# Nanobody design against a polymerase nucleotidyl transferase domain-containing protein from Oceanospirillaceae

Target sequence: MTEDRLMLTLIEHNRSRIIDACQQFQVQRLSLFGSAATDQFNEQASDIDLLVEFNAQLKPTEYSACYFGLLSHLEVLLDRDIDLLTRSSLKNPYLKASIESTQQVLFDAA

Starting nanobody, numbered sequentially along the chain: QVQLQESGGGLVQPGGSLRLSCAASGTDVSRYAMGWYRQAPGKERELVASITRRGTTIYAESVEGRFTISRDNVKNTLYLQMNSLKPEDTAMYYCRDFPTMSWGQGTQVTVSS

Here is the predicted structure of the unmutated complex.
């Protein structure tokens, strides 16, 4: 099973719990983007690359709890390291284009 | 059940140092993200330092370069080394377990001459 298909199977098996975590931590939108399709195979578990957008009404004092809470819940759930990027951190146009071409939306609050 | 107990607070003069400890049970301090928060009188709790599963550390701008978060897997304890303390650092300090969103009871740090 390729790394990409193993990652997608892991995500789908846990889809409902991922959605629950998003609701718990005030996520507006969560997307998977593909490091699994890279040429960098390794013998250990690959990171899961996620792009998150939080509720626009989120108070600054709640941000750390939502970010680290989501990160930690998903690390527990998926038993893997998570690269959790925020939309506001996307400054590099090549990375942004790569994400836009590969992303799969996992959760969208509407 | 996650239980977190902070200790190591006290009265210290400006420029001094303290090391806070957070003894944990029911969670593994090395496996998931944990953090230190503080609450000054009349203010909301704020994140001071966090450490991720991978060991990446993140600090509030106001404490960067002065505070160091670390953990000891053998003692299952989270630490905050606080150097060059200022009166503005006076607060109740809390540790937090992010997977369960649990808090400790807090330990008071007072920086005063």
């Amino acid at each position: 099973m390729t790394e990409d298909r193993l990652m997608l199977t892991l995500i789908e098996h846990n889809r409902s719990r991922i959605i629950d975590a998003c609701q718990q931590f005030q996520v507006q939108r969560l997307s998977l983007f593909g490091s699994a399709a890279t040429d960098q195979f390794n013998e250990q578990a690959s990171d899961i690359d996620l792009l998150v957008e939080f509720n626009a009404q989120l108070k600054p004092t709640e941000y750390s709890a939502c970010y680290f809470g989501l990160l930690s819940h998903l690390e527990v759930l998926l038993d893997r390291d998570i690269d959790l990027l925020t939309r506001s951190s996307l400054k590099n146009p090549y990375l942004k284009a790569s994400i836009e071409s590969t992303q799969q939306v996992l959760f969208d609050a509407a | 059940q996650v239980q977190l107990q902070e200790s190591g607070g006290g009265l210290v003069q400006p420029g001094g140092s303290l090391r806070l400890s957070c003894a944990a049970s029911g969670t593994d301090v090395s496996r998931y993200a944990m953090g230190w928060y503080r609450q000054a009188p009349g203010k909301e709790r704020e994140l001071v330092a966090s450490i991720t599963r991978r060991g990446t550390t993140i600090y509030a701008e106001s404490v960067e370069g002065r505070f160091t978060i670390s953990r000891d897997n053998v003692k299952n304890t989270l630490y905050l080394q606080m150097n060059s303390l200022k009166p503005e650092d006076t607060a109740m300090y809390y540790c937090r377990d992010f997977p369960t969103m649990s808090w400790g009871q807090g330990t008071q740090v007072t920086v005063s001459s």

All structures were computed, and each edit's effect on binding was inferred from them rather than measured.

## Trial 1

The starting nanobody, serving as the parent sequence, received R54→S in CDR2 and R96→S in CDR3. R54 had formed salt bridges with the target's D47, D81 and D83, while R96 only grazed target A65.

The variant scored far below the parent sequence and could not be placed reliably. Losing a positive charge beside the aspartate cluster was a plausible cause, though the edits were not separated.

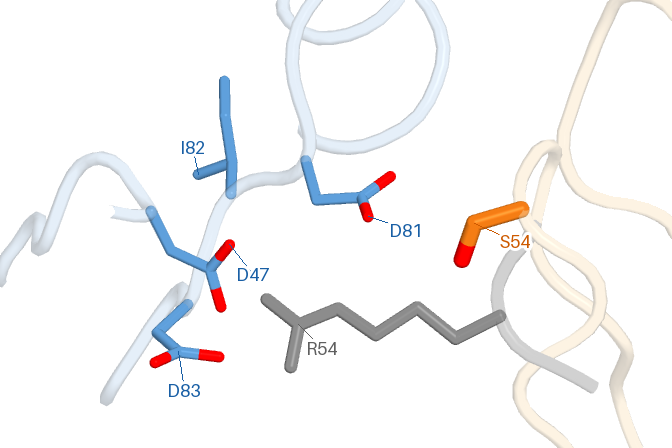
R54→S near target D47, D81 and D83, with the old side chain gray, the new one orange and target residues blue. Here and below, any dashes link polar atoms that lie close in one sampled model; the discussion ignores those that don't recur across predictions.

## Trial 2

Y32→F in CDR1, S50→K in CDR2 and R96→P were combined. Y32 had rested against target V76 and S50 against target F68, with R96 at the margin.

The modelled interaction became much weaker, and its geometry was uncertain. Lysine may have crowded F68, or proline may have distorted the base of CDR3.

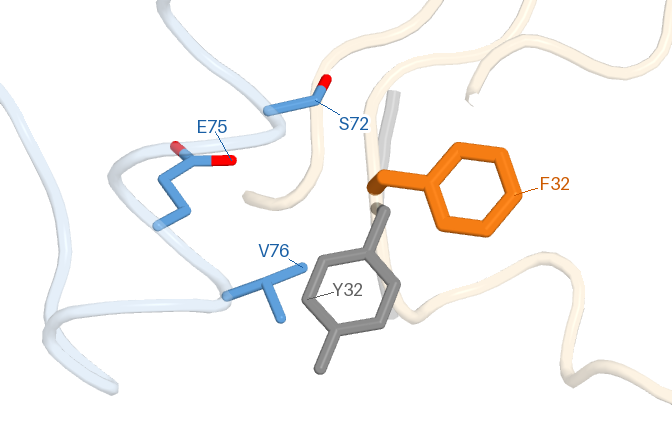
Y32→F, overlaid on the parent's pose, with target S72, E75 and V76.

## Trial 3

T52→W and R54→W put two tryptophans into CDR2. T52 had lightly brushed target F68 and L71, and R54 had paired with the target's aspartates.

Predicted affinity fell steeply, and no dependable binding mode emerged. Tryptophan could not replace arginine's charge, and the two bulky rings may also have been hard to accommodate.

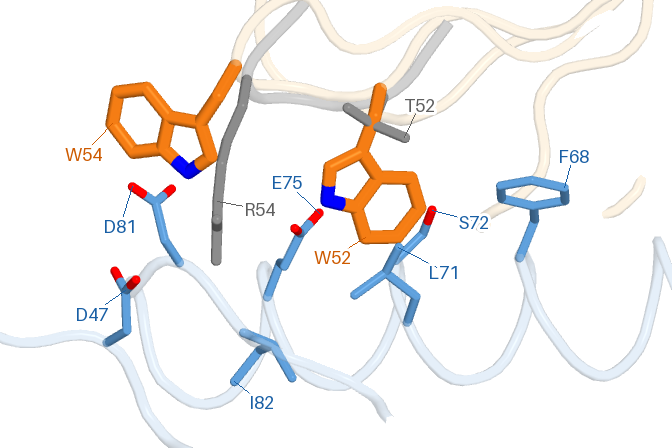
T52→W and R54→W, overlaid on the parent's pose, with target D47, F68, L71 and D81.

## Trial 4

R54→K exchanged one basic residue for another at the target's aspartate cluster. Alongside it, F98→G removed the CDR3 ring that had lain against target F68.

By the score this design was greatly inferior, and its placement was unresolved. Since lysine preserved the charge, the lost aromatic contact seemed the likelier cause.

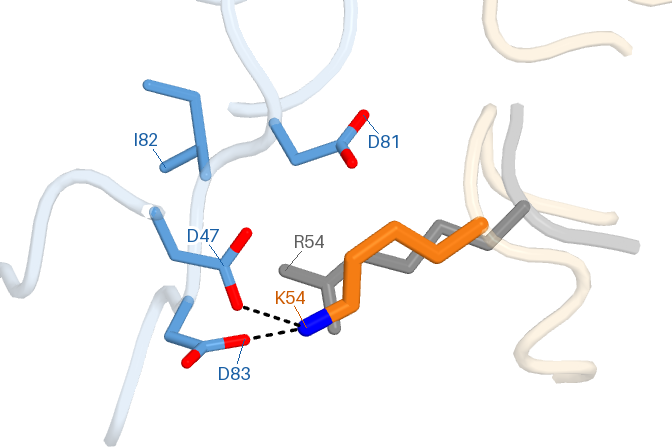
R54→K with target D47, D81 and D83.

## Trial 5

The sole edit was S50→D, at the small CDR2 residue nestled against target F68.

The modelled interface deteriorated sharply, leaving no trustworthy arrangement of the chains. A carboxylate is costly to strip of water, and a neighbouring phenyl ring probably offered little compensation.

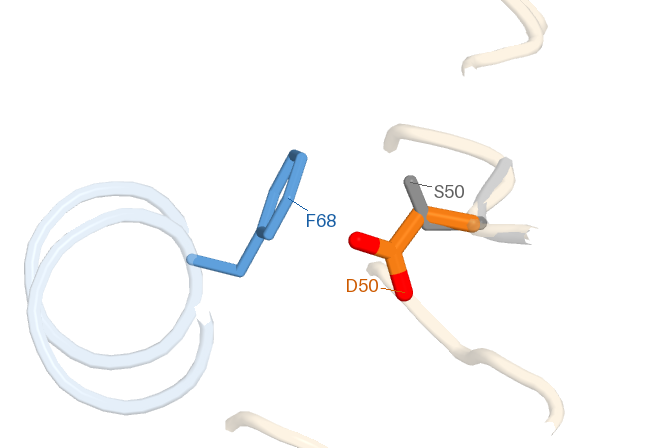
S50→D, overlaid on the parent's pose, beside target F68.

## Trial 6

This trial joined Y32→R, R54→Y and R96→F. The original residues had, respectively, leaned on target V76, bridged to the target's aspartates and skimmed target A65.

The design scored far below the parent sequence, without a credible docking position. Position 54 had again lost its charge, although either companion edit could have contributed.

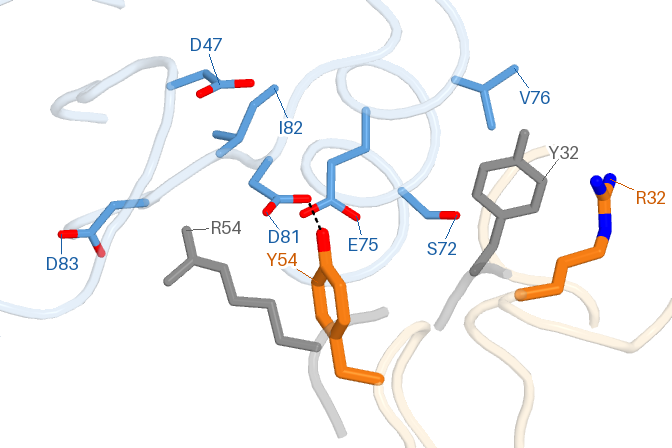
Y32→R and R54→Y with target D47, V76, D81 and D83.

## Trial 7

R53→H and R54→I in CDR2 accompanied P99→V in CDR3. R53 had lain along target E75 and formed salt bridges with D79 and D81, next to R54's own. P99 had touched target S72 and made a backbone hydrogen bond to H73.

Predicted affinity fell, and the nanobody's orientation was uncertain. Isoleucine is uncharged and histidine mostly so, which probably left the target's acidic patch short of partners.

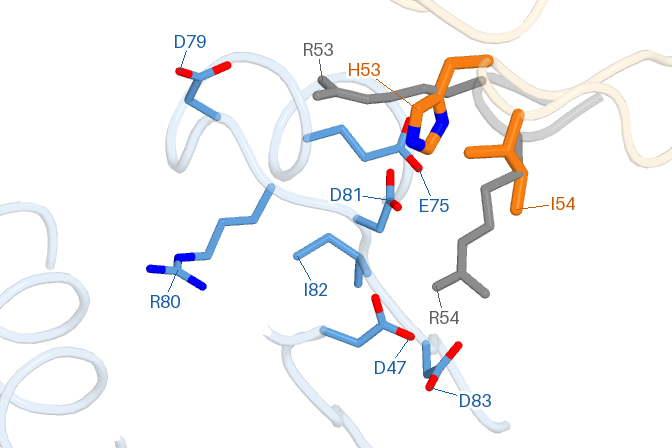
R53→H and R54→I, overlaid on the parent's pose, with target D47, E75, D79, D81 and D83.

## Trial 8

A33→V enlarged a CDR1 residue that had scarcely reached target S72. R54→K shortened the side chain paired with target D47, D81 and D83.

The modelled interface improved. V33 fitted against F68, L71 and S72 on the target helix. K54 kept the salt bridges to D47 and D83 and still touched D81, though without a bridge to it. Valine's added nonpolar contact plausibly supplied the gain, but neither edit was tested alone. Both entered the parent sequence.

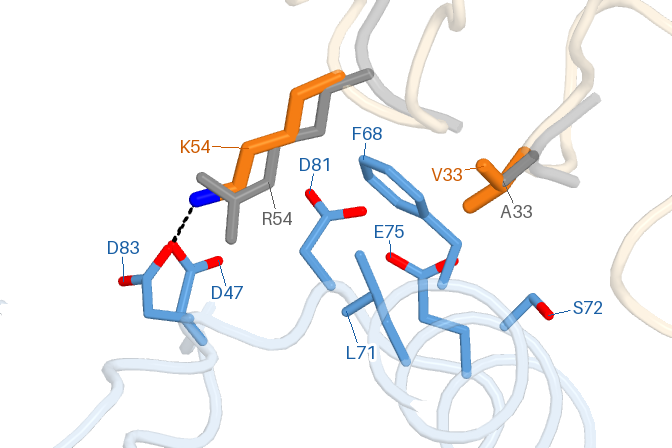
A33→V and R54→K with target D47, F68, L71, S72, D81 and D83.

## Trial 9

M101→N changed a CDR3 methionine that had sat against target F25 and A65.

The modelled interaction got weaker. N101 held no consistent contact, and the framework residues Y37, E44 and L47 lost their hold on target S64 and T61. Contacts appeared elsewhere, from the nanobody's Y32 and V33 to target E75 and from its T52 to L71. The shorter, polar asparagine apparently released a hydrophobic anchor and let the nanobody shift.

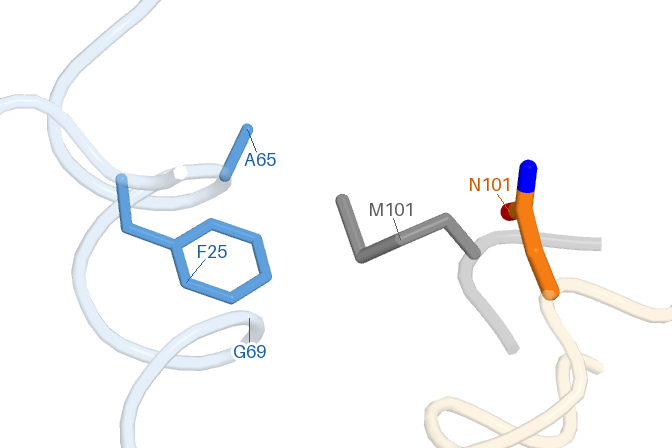
M101→N with target F25, A65 and G69.

## Trial 10

Y32→E was combined with S50→R and I58→M in CDR2. Y32 had contacted target V76, while S50 and I58 both bordered target F68.

The variant was far inferior by the score and had no well-defined binding mode. Position 50 was a suspect, since arginine, like lysine and aspartate before it, brought charge and extra bulk next to F68.

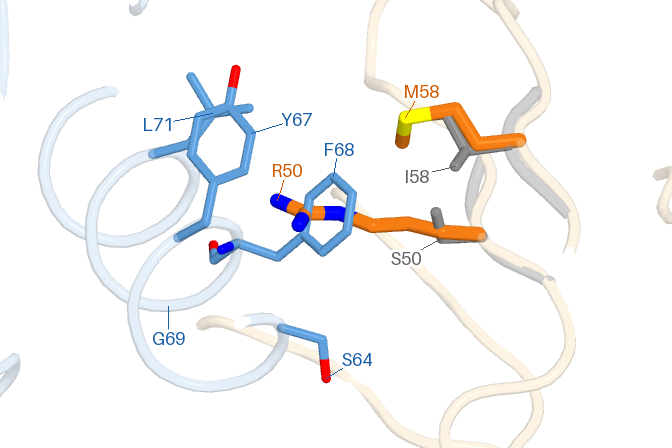
S50→R and I58→M, overlaid on the parent's pose, with target Y67, F68 and L71.

## Trial 11

The edits were Y32→N, T52→K and I58→E. Y32 had rested on target V76 and I58 on target F68, which T52 only just reached.

Predicted affinity rose. K52 lay against target L71, presumably through its hydrocarbon stem, while N32 had no lasting contact and E58 merely skirted F68. These contacts did not fully explain the gain, but they suggested that Y32 and I58 were dispensable. All three edits were carried forward.

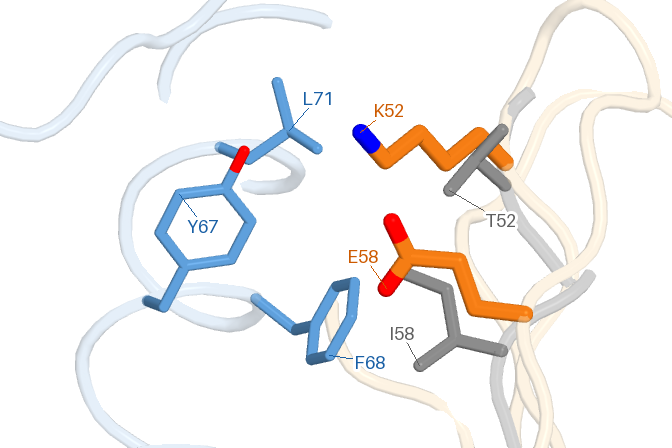
T52→K and I58→E with target Y67, F68 and L71.

## Trial 12

E58→S was paired with F98→W. E58 had been at the edge of target F68, whereas F98 pressed against that ring and made a backbone hydrogen bond to target S72.

The modelled interface deteriorated badly. S58 made no stable contact, and W98 spread over target A65, F68 and G69 without the hydrogen bond. The nanobody's R53 gained packing against target D81, but its Y37 and L47 lost target S64, and its M101 lost F25. The larger ring may have displaced its neighbours.

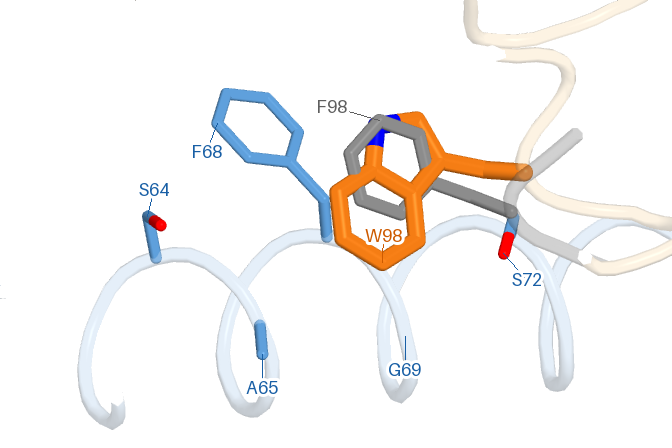
F98→W with target S64, A65, F68, G69 and S72.

## Trial 13

F98→W was made alone, changing only the residue that met target F68 and S72.

The design scored far below the parent sequence. W98 again covered target A65, F68 and G69, while its backbone bond to S72 and the framework contacts with target S64 disappeared. Extra packing by the nanobody's R53 and K54 on target D81 and D47 did not compensate. Tryptophan alone was thus enough for the loss, probably because it kept the surrounding surfaces from seating together.

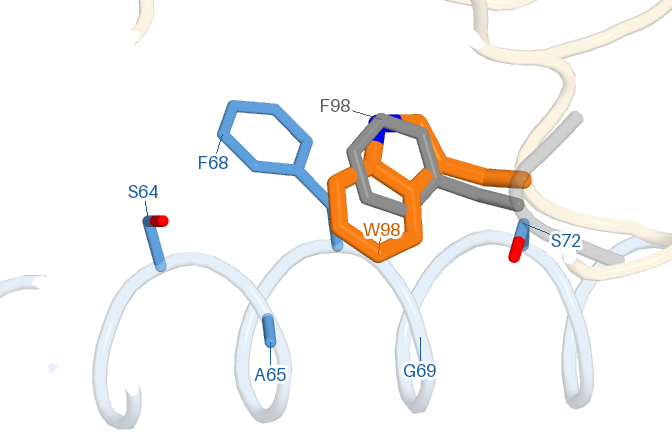
The lone F98→W edit with target S64, A65, F68, G69 and S72.

## Trial 14

S50→L and R53→I introduced aliphatic side chains into CDR2. S50 had adjoined target F68. R53 had lain along target E75, hydrogen-bonded to its backbone and formed salt bridges with D79 and D81.

Predicted affinity dropped a long way, and the chains could not be positioned with confidence. Isoleucine could make none of arginine's polar side-chain contacts, and leucine may have been too large for position 50.

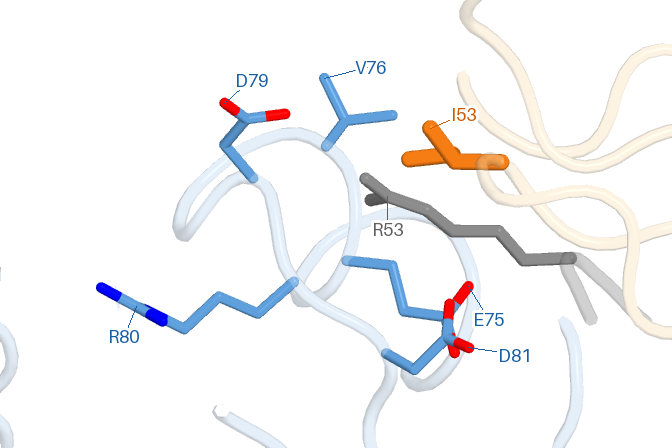
R53→I with target E75, D79, R80 and D81.

## Trial 15

R96→H was tried together with F98→W. R96 had made only glancing contact with target A65, and F98 had engaged target F68 and S72.

The modelled interaction was much weaker. H96 found no regular partner, and W98 occupied the same patch as before. The nanobody's Y37 and L47 again let go of target S64, and its M101 of F25. Histidine evidently did not relieve the tryptophan's apparent misfit.

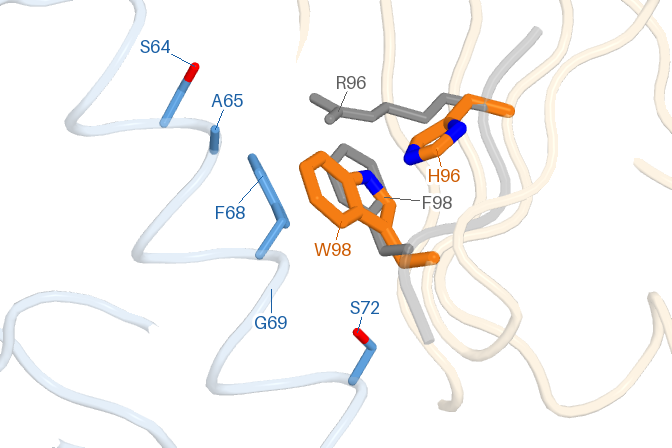
R96→H and F98→W with target S64, A65, F68, G69 and S72.

## Trial 16

F98→L, on its own, replaced the aromatic partner of target F68 with a branched aliphatic side chain.

This variant was markedly inferior by the score, and its docking was unreliable. With glycine, tryptophan and leucine all appearing in losing designs, the site seemed to need phenylalanine's size and flat shape as well as its hydrophobicity.

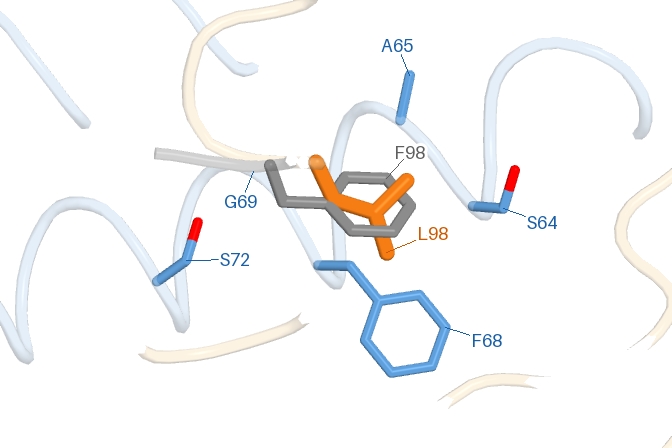
F98→L, overlaid on the parent's pose, with target A65, F68, G69 and S72.

## Trial 17

P99→Y altered the CDR3 proline that had rested on target S72.

The modelled interface improved greatly. Y99 stretched across target S72, H73 and V76. The nanobody's V33 gained a backbone hydrogen bond to S72, its R53 bonded to the backbone of target R80, and its F98 reached target A65. The hydrogen bonds from Y37 to target S64 and from F98 to S72 were lost. Tyrosine's broad ring probably covered helix surface that proline could not reach, and removing proline may also have let the loop settle. The edit joined the parent sequence.

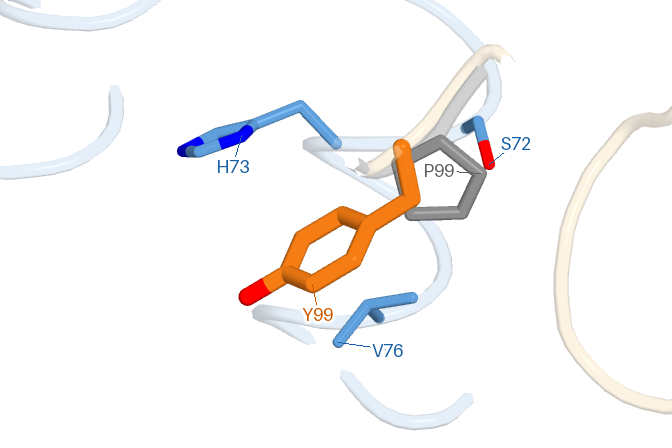
P99→Y with target S72, H73 and V76.

## Trial 18

V33→Q and Y99→L were made together. V33 had contacted target F68, L71 and S72, with a backbone bond to the last, and Y99 had spanned target S72, H73 and V76.

Predicted affinity fell substantially. Both replacements touched the same target residues, with Q33 trading the S72 bond for a hydrogen bond to target E75. The nanobody's Y37, E44 and K52 gained contacts with target S64, T61 and Y67, respectively. However, its R31 and R53 both lost their salt bridges to target D79, and its L47 left F68. A shift away from D79 may have caused the decline, which could not be assigned to either edit alone.

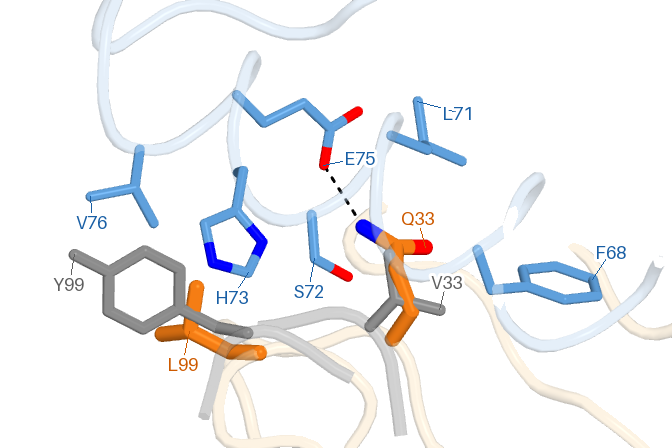
V33→Q and Y99→L with target F68, L71, S72, H73, E75 and V76.

## Final design and what the target wants

The best design came from trial 17 and carried Y32→N, A33→V, T52→K, R54→K, I58→E and P99→Y. It scored far above the starting nanobody, with a confidently predicted interface.

Final sequence: QVQLQESGGGLVQPGGSLRLSCAASGTDVSRNVMGWYRQAPGKERELVASIKRKGTTEYAESVEGRFTISRDNVKNTLYLQMNSLKPEDTAMYYCRDFYTMSWGQGTQVTVSS

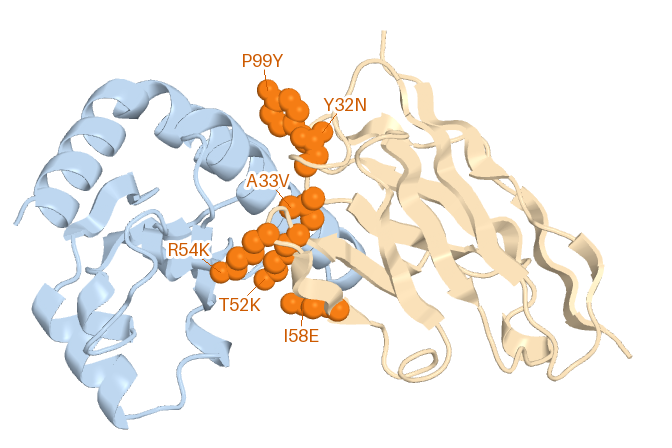
The final complex, with the target pale blue, the nanobody pale orange and side chains differing from the start as orange spheres.

The predictions favored positive charge facing the target's acidic patch: R31 toward D79, R53 toward D79 and D81, and lysine or arginine at 54 toward D47 and D83. Every variant that neutralized 53 or 54 scored lower, although each carried other edits.

On the target's helical face, they favored closely fitted, largely nonpolar contacts. The nanobody's F98, V33, L47 and small S50 surrounded target F68, while V33 and K52 met L71. An aromatic Y99 covered target S72, H73 and V76, and a hydrophobic M101 held target F25 and A65. Nanobody positions 32 and 58 tolerated polar residues.

The predictions argued against a larger or nonaromatic residue at 98, a short polar one at 101, and charge or probably bulk at 50. They also disfavored exchanging V33 and Y99 together for glutamine and leucine, even though the same target residues stayed in contact with those positions.